Side-chain replacements in a nanobody against a ParE-like toxin

This site asks a binder to cover exposed nonpolar side chains on strands and nearby loops while accommodating the charged residues and backbone groups among them. The target is a bacterial ParE-like toxin domain protein from a type II toxin-antitoxin system, and the binder is a 121-residue nanobody. All structures and effects come from computational prediction, with nothing measured in a laboratory.

Target sequence: MRMFEIRSAKAVRKDLKKLSPEVLKNIKTVHFRNIRENPFQPDELGYAFKGMRSCHFSHKGTSYRIIYEIFEKDELIVIVMIGHREGFYEKLKRRLI

Starting nanobody: EVQLVESGGGTVQPGGSLRLSCEVSGTILIFYNLGWDRQAPGKQRELVATITGFGFAKYADSVKGRFAISRDKDKNTVYLEMNNLKPEDTAVYYCDVNRNPLFSDDNSRSWGQGTQVTVSS

Predicted structure:
Amino acid sequence: MRMFEIRSAKAVRKDLKKLSPEVLKNIKTVHFRNIRENPFQPDELGYAFKGMRSCHFSHKGTSYRIIYEIFEKDELIVIVMIGHREGFYEKLKRRLI
Amino acid sequence: EVQLVESGGGTVQPGGSLRLSCEVSGTILIFYNLGWDRQAPGKQRELVATITGFGFAKYADSVKGRFAISRDKDKNTVYLEMNNLKPEDTAVYYCDVNRNPLFSDDNSRSWGQGTQVTVSS
């Protein structure tokens, strides 16, 4: 079974601080595990962000996104951004460009 | 330690094309912002193009529309496609890297040894 290491951008620390403890626990125990086990299953982003993937989930009526990129040769997944769905891609563009 | 090896330079006629390559070792590209500089004899070194670790590019005005920078994360390589080359593009071209601020506060930089590009008839 292929196991990927997860690393995060520094800015993700602030993303995580904005989340409730319950959502944070859910991300760490469920969603990071799902990404590590099936990194290619979530949708790939469009043209400007081609190669990045978006894991999305809902928690108590709020929709969230986890954006990451896979470095398959290095068995590494890099988390780039985590947040609410609204305005997400404008924020992603500002972070990455 | 990050190491850089430039290749793909050569001599072409005006209007010609070349593709420069910069193989990067000792790291993964996402952790670095990369670029190409050039220096012609008797001139100051100038920035030509940059690409973030996420693939977003910027260009000097003198090369916009003629040059394209890209990356291949599988080969750990950054490219500079140079089209419609002019005699004023003649220079030694250097690949450079610096740390991506999303991952590090360290601002160290590294350069390769350079590859010669000559545009003459």

Numbering is sequential along each chain and follows no antibody scheme. Residues belong to the nanobody unless assigned to the target. Each design is made from, and compared with, the best one so far, called the template.

(1) Ile30→Val shortens a CDR1 side chain that rests on target Phe71 and Val78. Predicted binding is stronger, and this design becomes the template. Valine keeps both contacts, while Ile28 gains target Leu76 and Phe54 gains target Val78. The smaller side chain may let its neighbours settle closer.

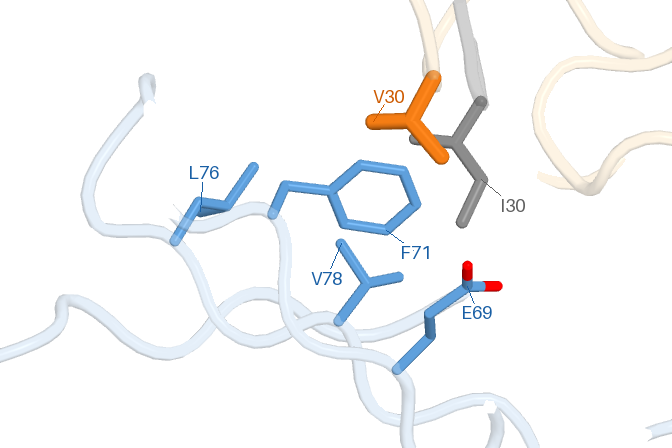
Ile30→Val beside target Glu69, Phe71, Leu76 and Val78, with the old side chain gray, the new one orange and target residues blue. The close-ups each come from a single predicted structure, whose polar contacts are dashed; the text counts only contacts that most of the models share.

(2) Ile28→Leu + Gly53→Phe + Phe103→Leu alters all three CDRs. Ile28 lies against target Asp74 and Leu76, Gly53 grazes target Phe71, and Phe103 covers target Ser8, Ala9 and Val78. Predicted binding is much weaker, so the template stays. No reliable binding geometry emerges. Crowding at position 53 or loss of the ring at 103 could be responsible, but the three effects cannot be separated.

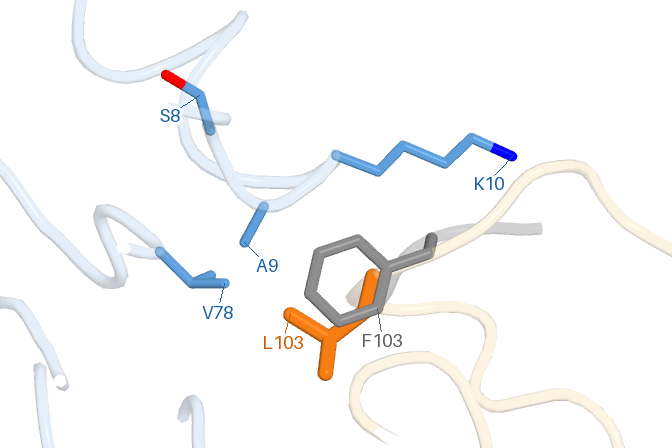
Phe103→Leu with target Ser8, Ala9, Lys10 and Val78.

(3) Phe31→Val replaces a CDR1 ring that contacts target Arg7 and Leu76. The result is much weaker predicted binding, and the replacement is dropped. The nanobody can no longer be placed with confidence. Valine probably lacks the reach to span the leucine and the arginine's long side chain.

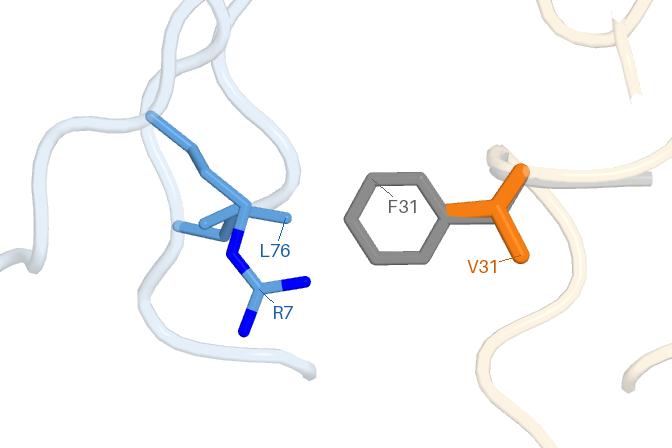
Phe31→Val with target Arg7 and Leu76.

(4) Leu102→Pro changes a CDR3 residue whose backbone hydrogen-bonds to that of target Lys10. The template is retained, as predicted binding is far weaker. The new contacts are uncertain. Proline has no amide hydrogen and restricts backbone angles, either of which could disrupt this pairing.

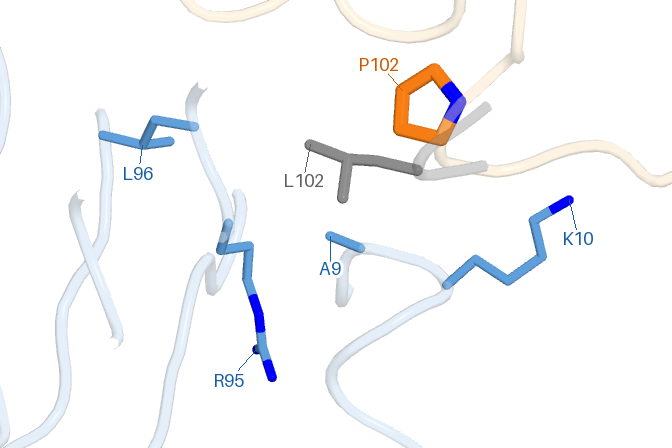
Leu102→Pro with target Ala9, Lys10, Arg95 and Leu96.

(5) Phe56→Val shrinks a CDR2 side chain seated against target Phe49, Leu96 and Ile97. Predicted binding weakens sharply, and the design is set aside. It yields no dependable model of the complex, but a short side chain would plausibly leave much of this hydrophobic patch uncovered.

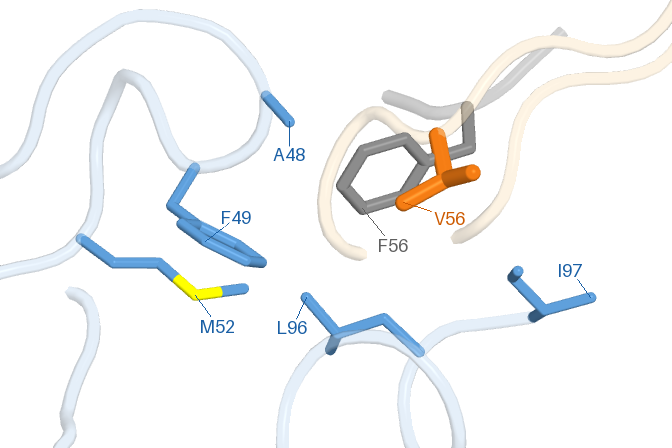
Phe56→Val with target Ala48, Phe49, Met52, Leu96 and Ile97.

(6) Phe54→Val + Asp105→Asn changes a CDR2 ring lying among target Met52, Val78, Val80 and Leu96, and a CDR3 carboxylate salt-bridged to target Lys10. Predicted binding is much weaker, and neither replacement is kept. The binding mode is unresolved. Reduced nonpolar burial, loss of the charge pair, or both may account for the result.

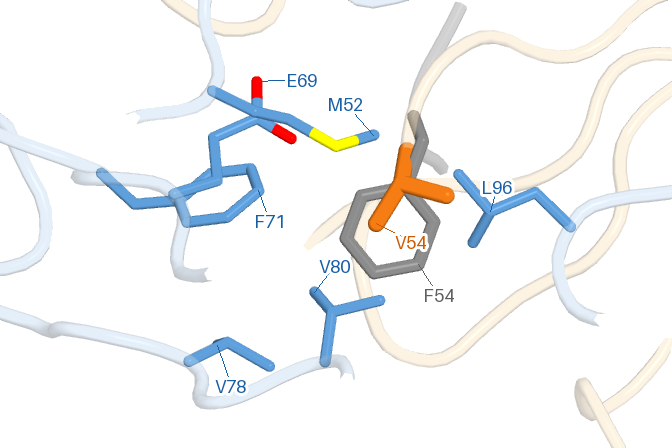
Phe54→Val with target Met52, Glu69, Phe71, Val78, Val80 and Leu96.

(7) Val30→Ser puts a hydroxyl where valine meets target Phe71 and Val78. This gives far weaker predicted binding, so valine stays. No trustworthy arrangement of the chains is found. Together with design 1, this suggests that position 30 needs a compact but nonpolar group, with serine too small or too costly to remove from water.

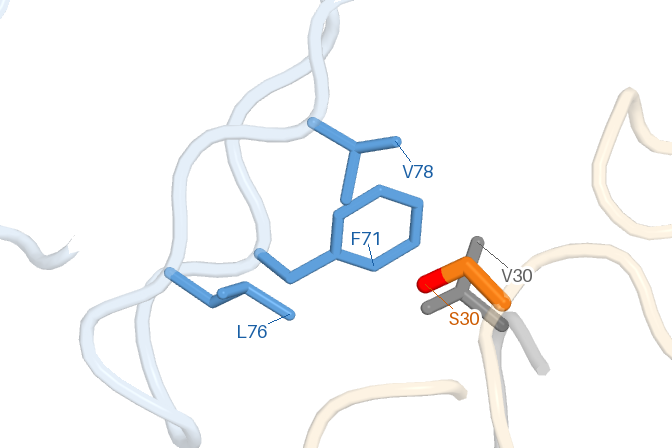
Val30→Ser, overlaid on the template's pose, with target Phe71, Leu76 and Val78.

(8) Ile28→Pro + Asn100→Asp alters a CDR1 residue touching target Asp74 and Leu76 and a CDR3 residue with no persistent target contact. Predicted binding is stronger, and both replacements enter the template. Pro28 keeps the same partners, and Asp100 acquires none. The contacts do not explain the gain. Proline may stiffen CDR1, or aspartate may influence CDR3 shape or charge.

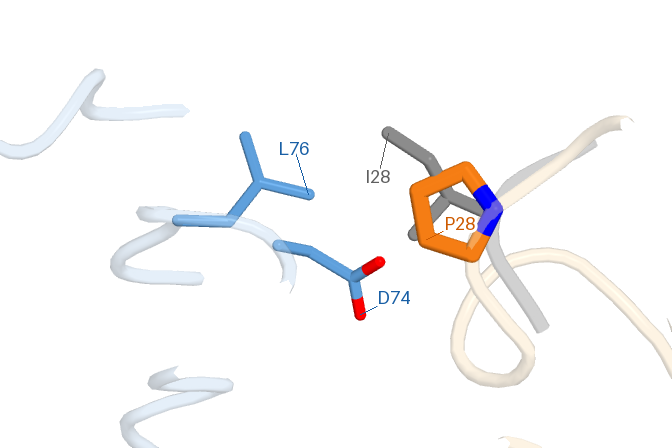
Ile28→Pro with target Asp74 and Leu76.

(9) Pro28→Gly + Leu102→Val replaces the ring beside target Asp74 and Leu76, and the leucine that touches target Ala9 and pairs with the backbone of target Lys10. Predicted binding is much weaker, leaving the template unchanged. The complex is too uncertain to assign contacts. Glycine may loosen CDR1, and valine's branching near the backbone may disturb CDR3, but neither is tested alone.

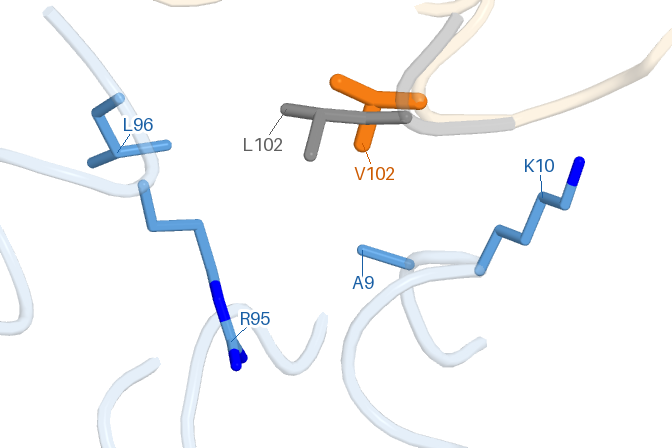
Leu102→Val with target Ala9, Lys10, Arg95 and Leu96.

(10) Gly53→Ser adds a small side chain where CDR2 only brushes target Phe71. Predicted binding is weaker, and glycine is retained. Serine now rests on that ring, but Pro28 loses target Asp74 and Leu76, and Val30 loses target Val78. The added bulk appears to make one contact at the cost of displacing CDR1.

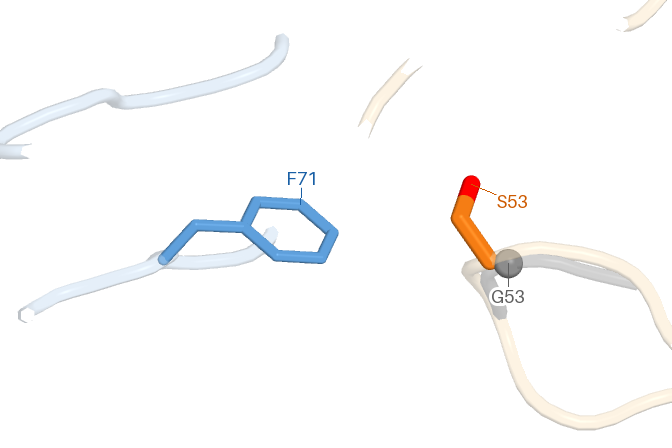
Gly53→Ser with target Phe71.

(11) Ser108→Glu adds negative charge at a CDR3 position with no regular target partner. Predicted binding is essentially unchanged, and the template stands. Glutamate also finds no partner, which probably explains the tolerance.

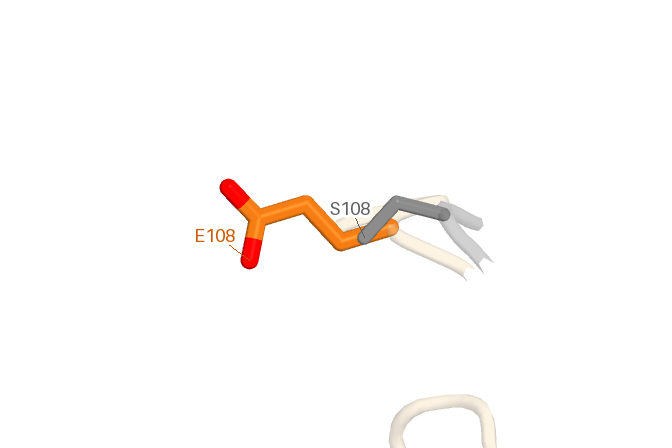
Ser108→Glu, with no target residue near enough to draw.

(12) Phe56→Val is made on the current template, where the ring contacts target Phe49, Met52, Leu96 and Ile97. Weaker predicted binding results, so phenylalanine stays. Valine reaches only target Ile97, while Leu102 gains target Arg95. The loss is milder than in design 5, but supports the inference that this patch needs a broad side chain.

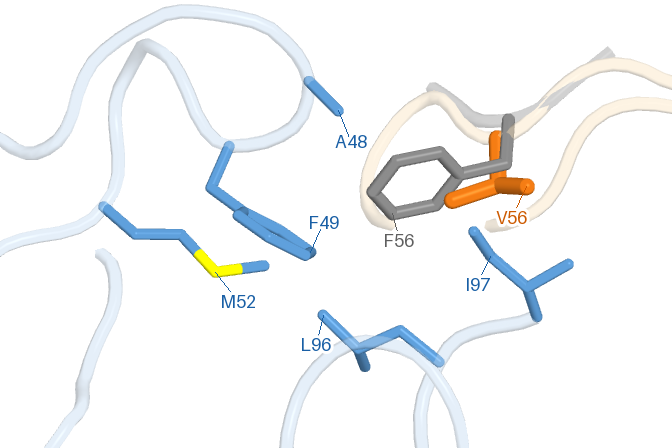
Phe56→Val with target Ala48, Phe49, Met52, Leu96 and Ile97.

(13) Asp106→Ser removes a CDR3 charge that makes no lasting target contact. Predicted binding remains about the same, and the replacement is not adopted. Serine is likewise unengaged. Leu102 gains target Arg95, apparently to little effect.

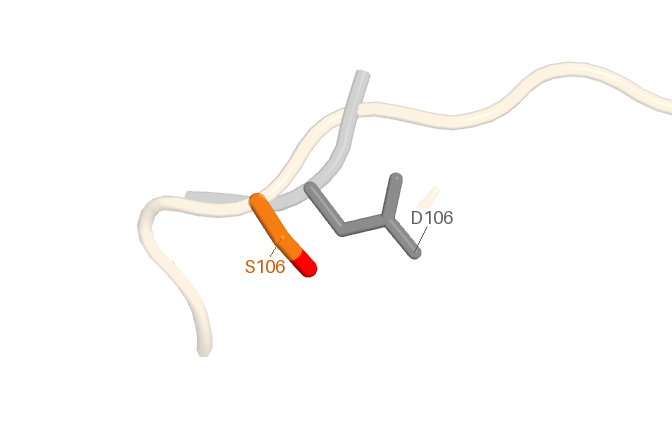
Asp106→Ser, with no target residue in drawing range.

(14) Asn33→Ile + Asn98→Arg + Ser108→Glu changes one CDR1 and two CDR3 residues, none in consistent contact with the target. Predicted binding becomes stronger, and all three are carried forward. The new residues also lack stable target contacts, so any explanation, such as altered loop support, is tentative. Glu108 alone is neutral in design 11, which points to one of the other replacements or to the combination.

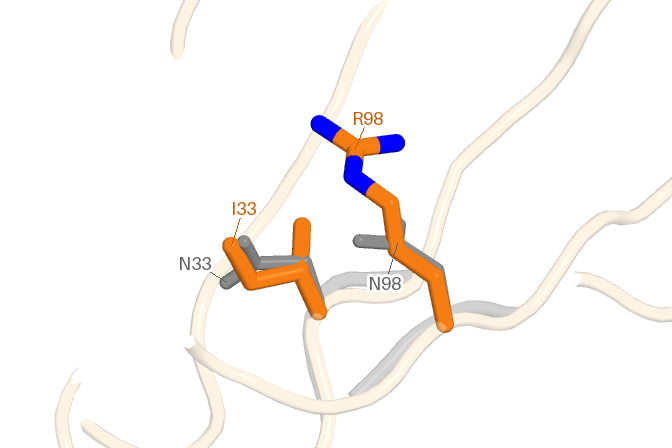
Asn33→Ile and Asn98→Arg, with no target residue close enough to show.

(15) Leu34→Ile + Asn107→Asp alters CDR1 and CDR3 positions that do not steadily engage the target. There is little change in predicted binding, and the template is kept. Neither new residue gains a partner, and their similar sizes probably preserve the loops.

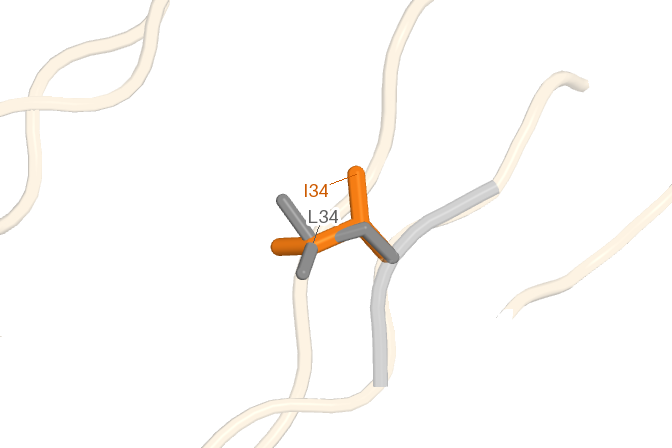
Leu34→Ile, with no target residue near enough to draw.

(16) Phe31→Val + Phe56→Ile + Pro101→Val changes one residue in each CDR. Phe31 touches target Arg7 and Leu76, and Phe56 covers target Ala48, Phe49, Met52, Leu96 and Ile97. The Pro101 backbone hydrogen-bonds to target Lys10. Predicted binding is far weaker, and the design is discarded. Its placement on the target is unreliable. Given design 3, Phe31→Val may be enough to cause the loss, leaving the other effects unknown.

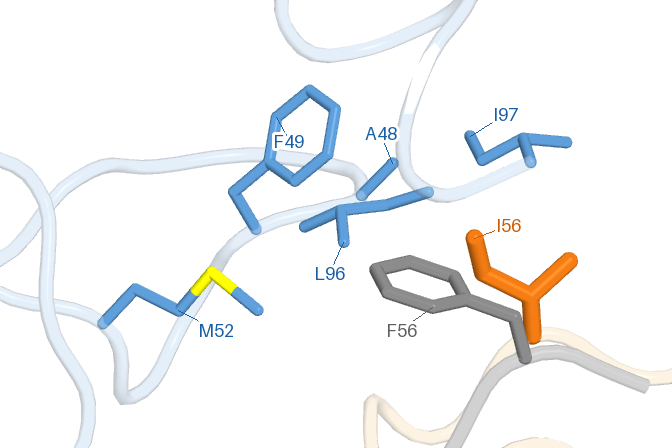
Phe56→Ile, overlaid on the template's pose, with target Ala48, Phe49, Met52, Leu96 and Ile97.

(17) Leu29→Ile + Lys58→Asn replaces a CDR1 residue without a sustained target contact and a CDR2 lysine that skims target Ile97. Predicted binding is comparable, so the template remains. Neither new residue holds a contact, suggesting that the lysine's glancing touch contributes little.

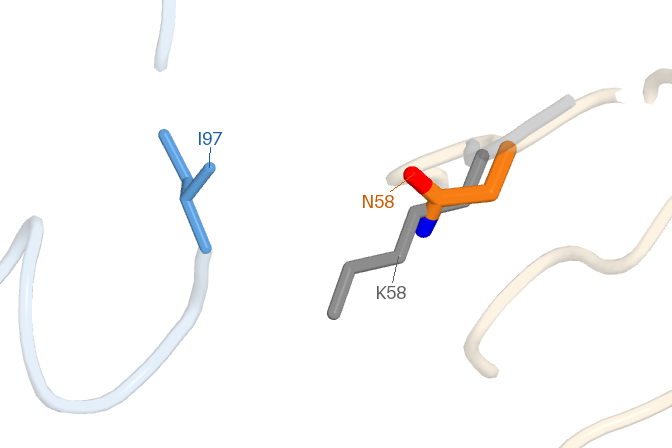
Lys58→Asn with target Ile97.

The best design overall is design 14, which carries Ile28→Pro + Ile30→Val + Asn33→Ile + Asn98→Arg + Asn100→Asp + Ser108→Glu. Its predicted binding is much stronger than that of the starting nanobody, and its interface is modelled with confidence.

Final nanobody: EVQLVESGGGTVQPGGSLRLSCEVSGTPLVFYILGWDRQAPGKQRELVATITGFGFAKYADSVKGRFAISRDKDKNTVYLEMNNLKPEDTAVYYCDVRRDPLFSDDNERSWGQGTQVTVSS

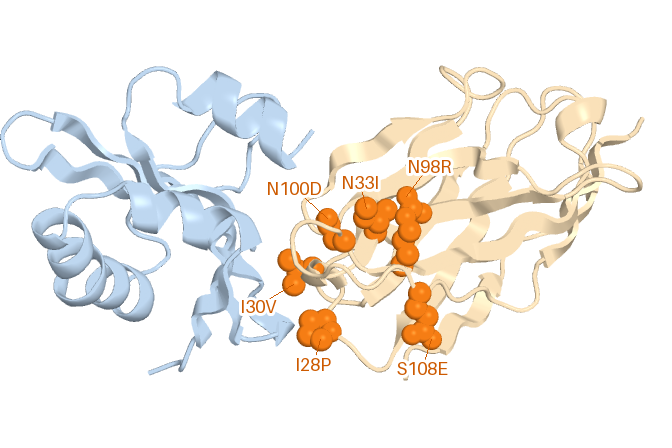
The final complex, with the target pale blue, the nanobody pale orange and side chains that differ from the start as orange spheres.

The predictions favor aromatic coverage of the target's nonpolar surface. The clearest evidence is for Phe31 against target Arg7 and Leu76, and Phe56 on the patch around target Phe49, Leu96 and Ile97. Phe54 and Phe103, both reaching target Val78, also appear important, although each is replaced only in combination. Between these rings, compact residues are favored: valine at 30, glycine at 53 and, less certainly, proline at 28.

Polar contacts complete the modelled interface. Target Lys10 is held by the backbones of Pro101 and Leu102 and by a salt bridge from Asp105. Framework Arg71 and Lys73 pair with target Glu69, though neither is varied. The predictions argue against shrinking the aromatic side chains, placing serine at 30, adding bulk at 53 or putting proline at 102, while positions outside the contact surface, such as 106 and 108, tolerate changes in charge.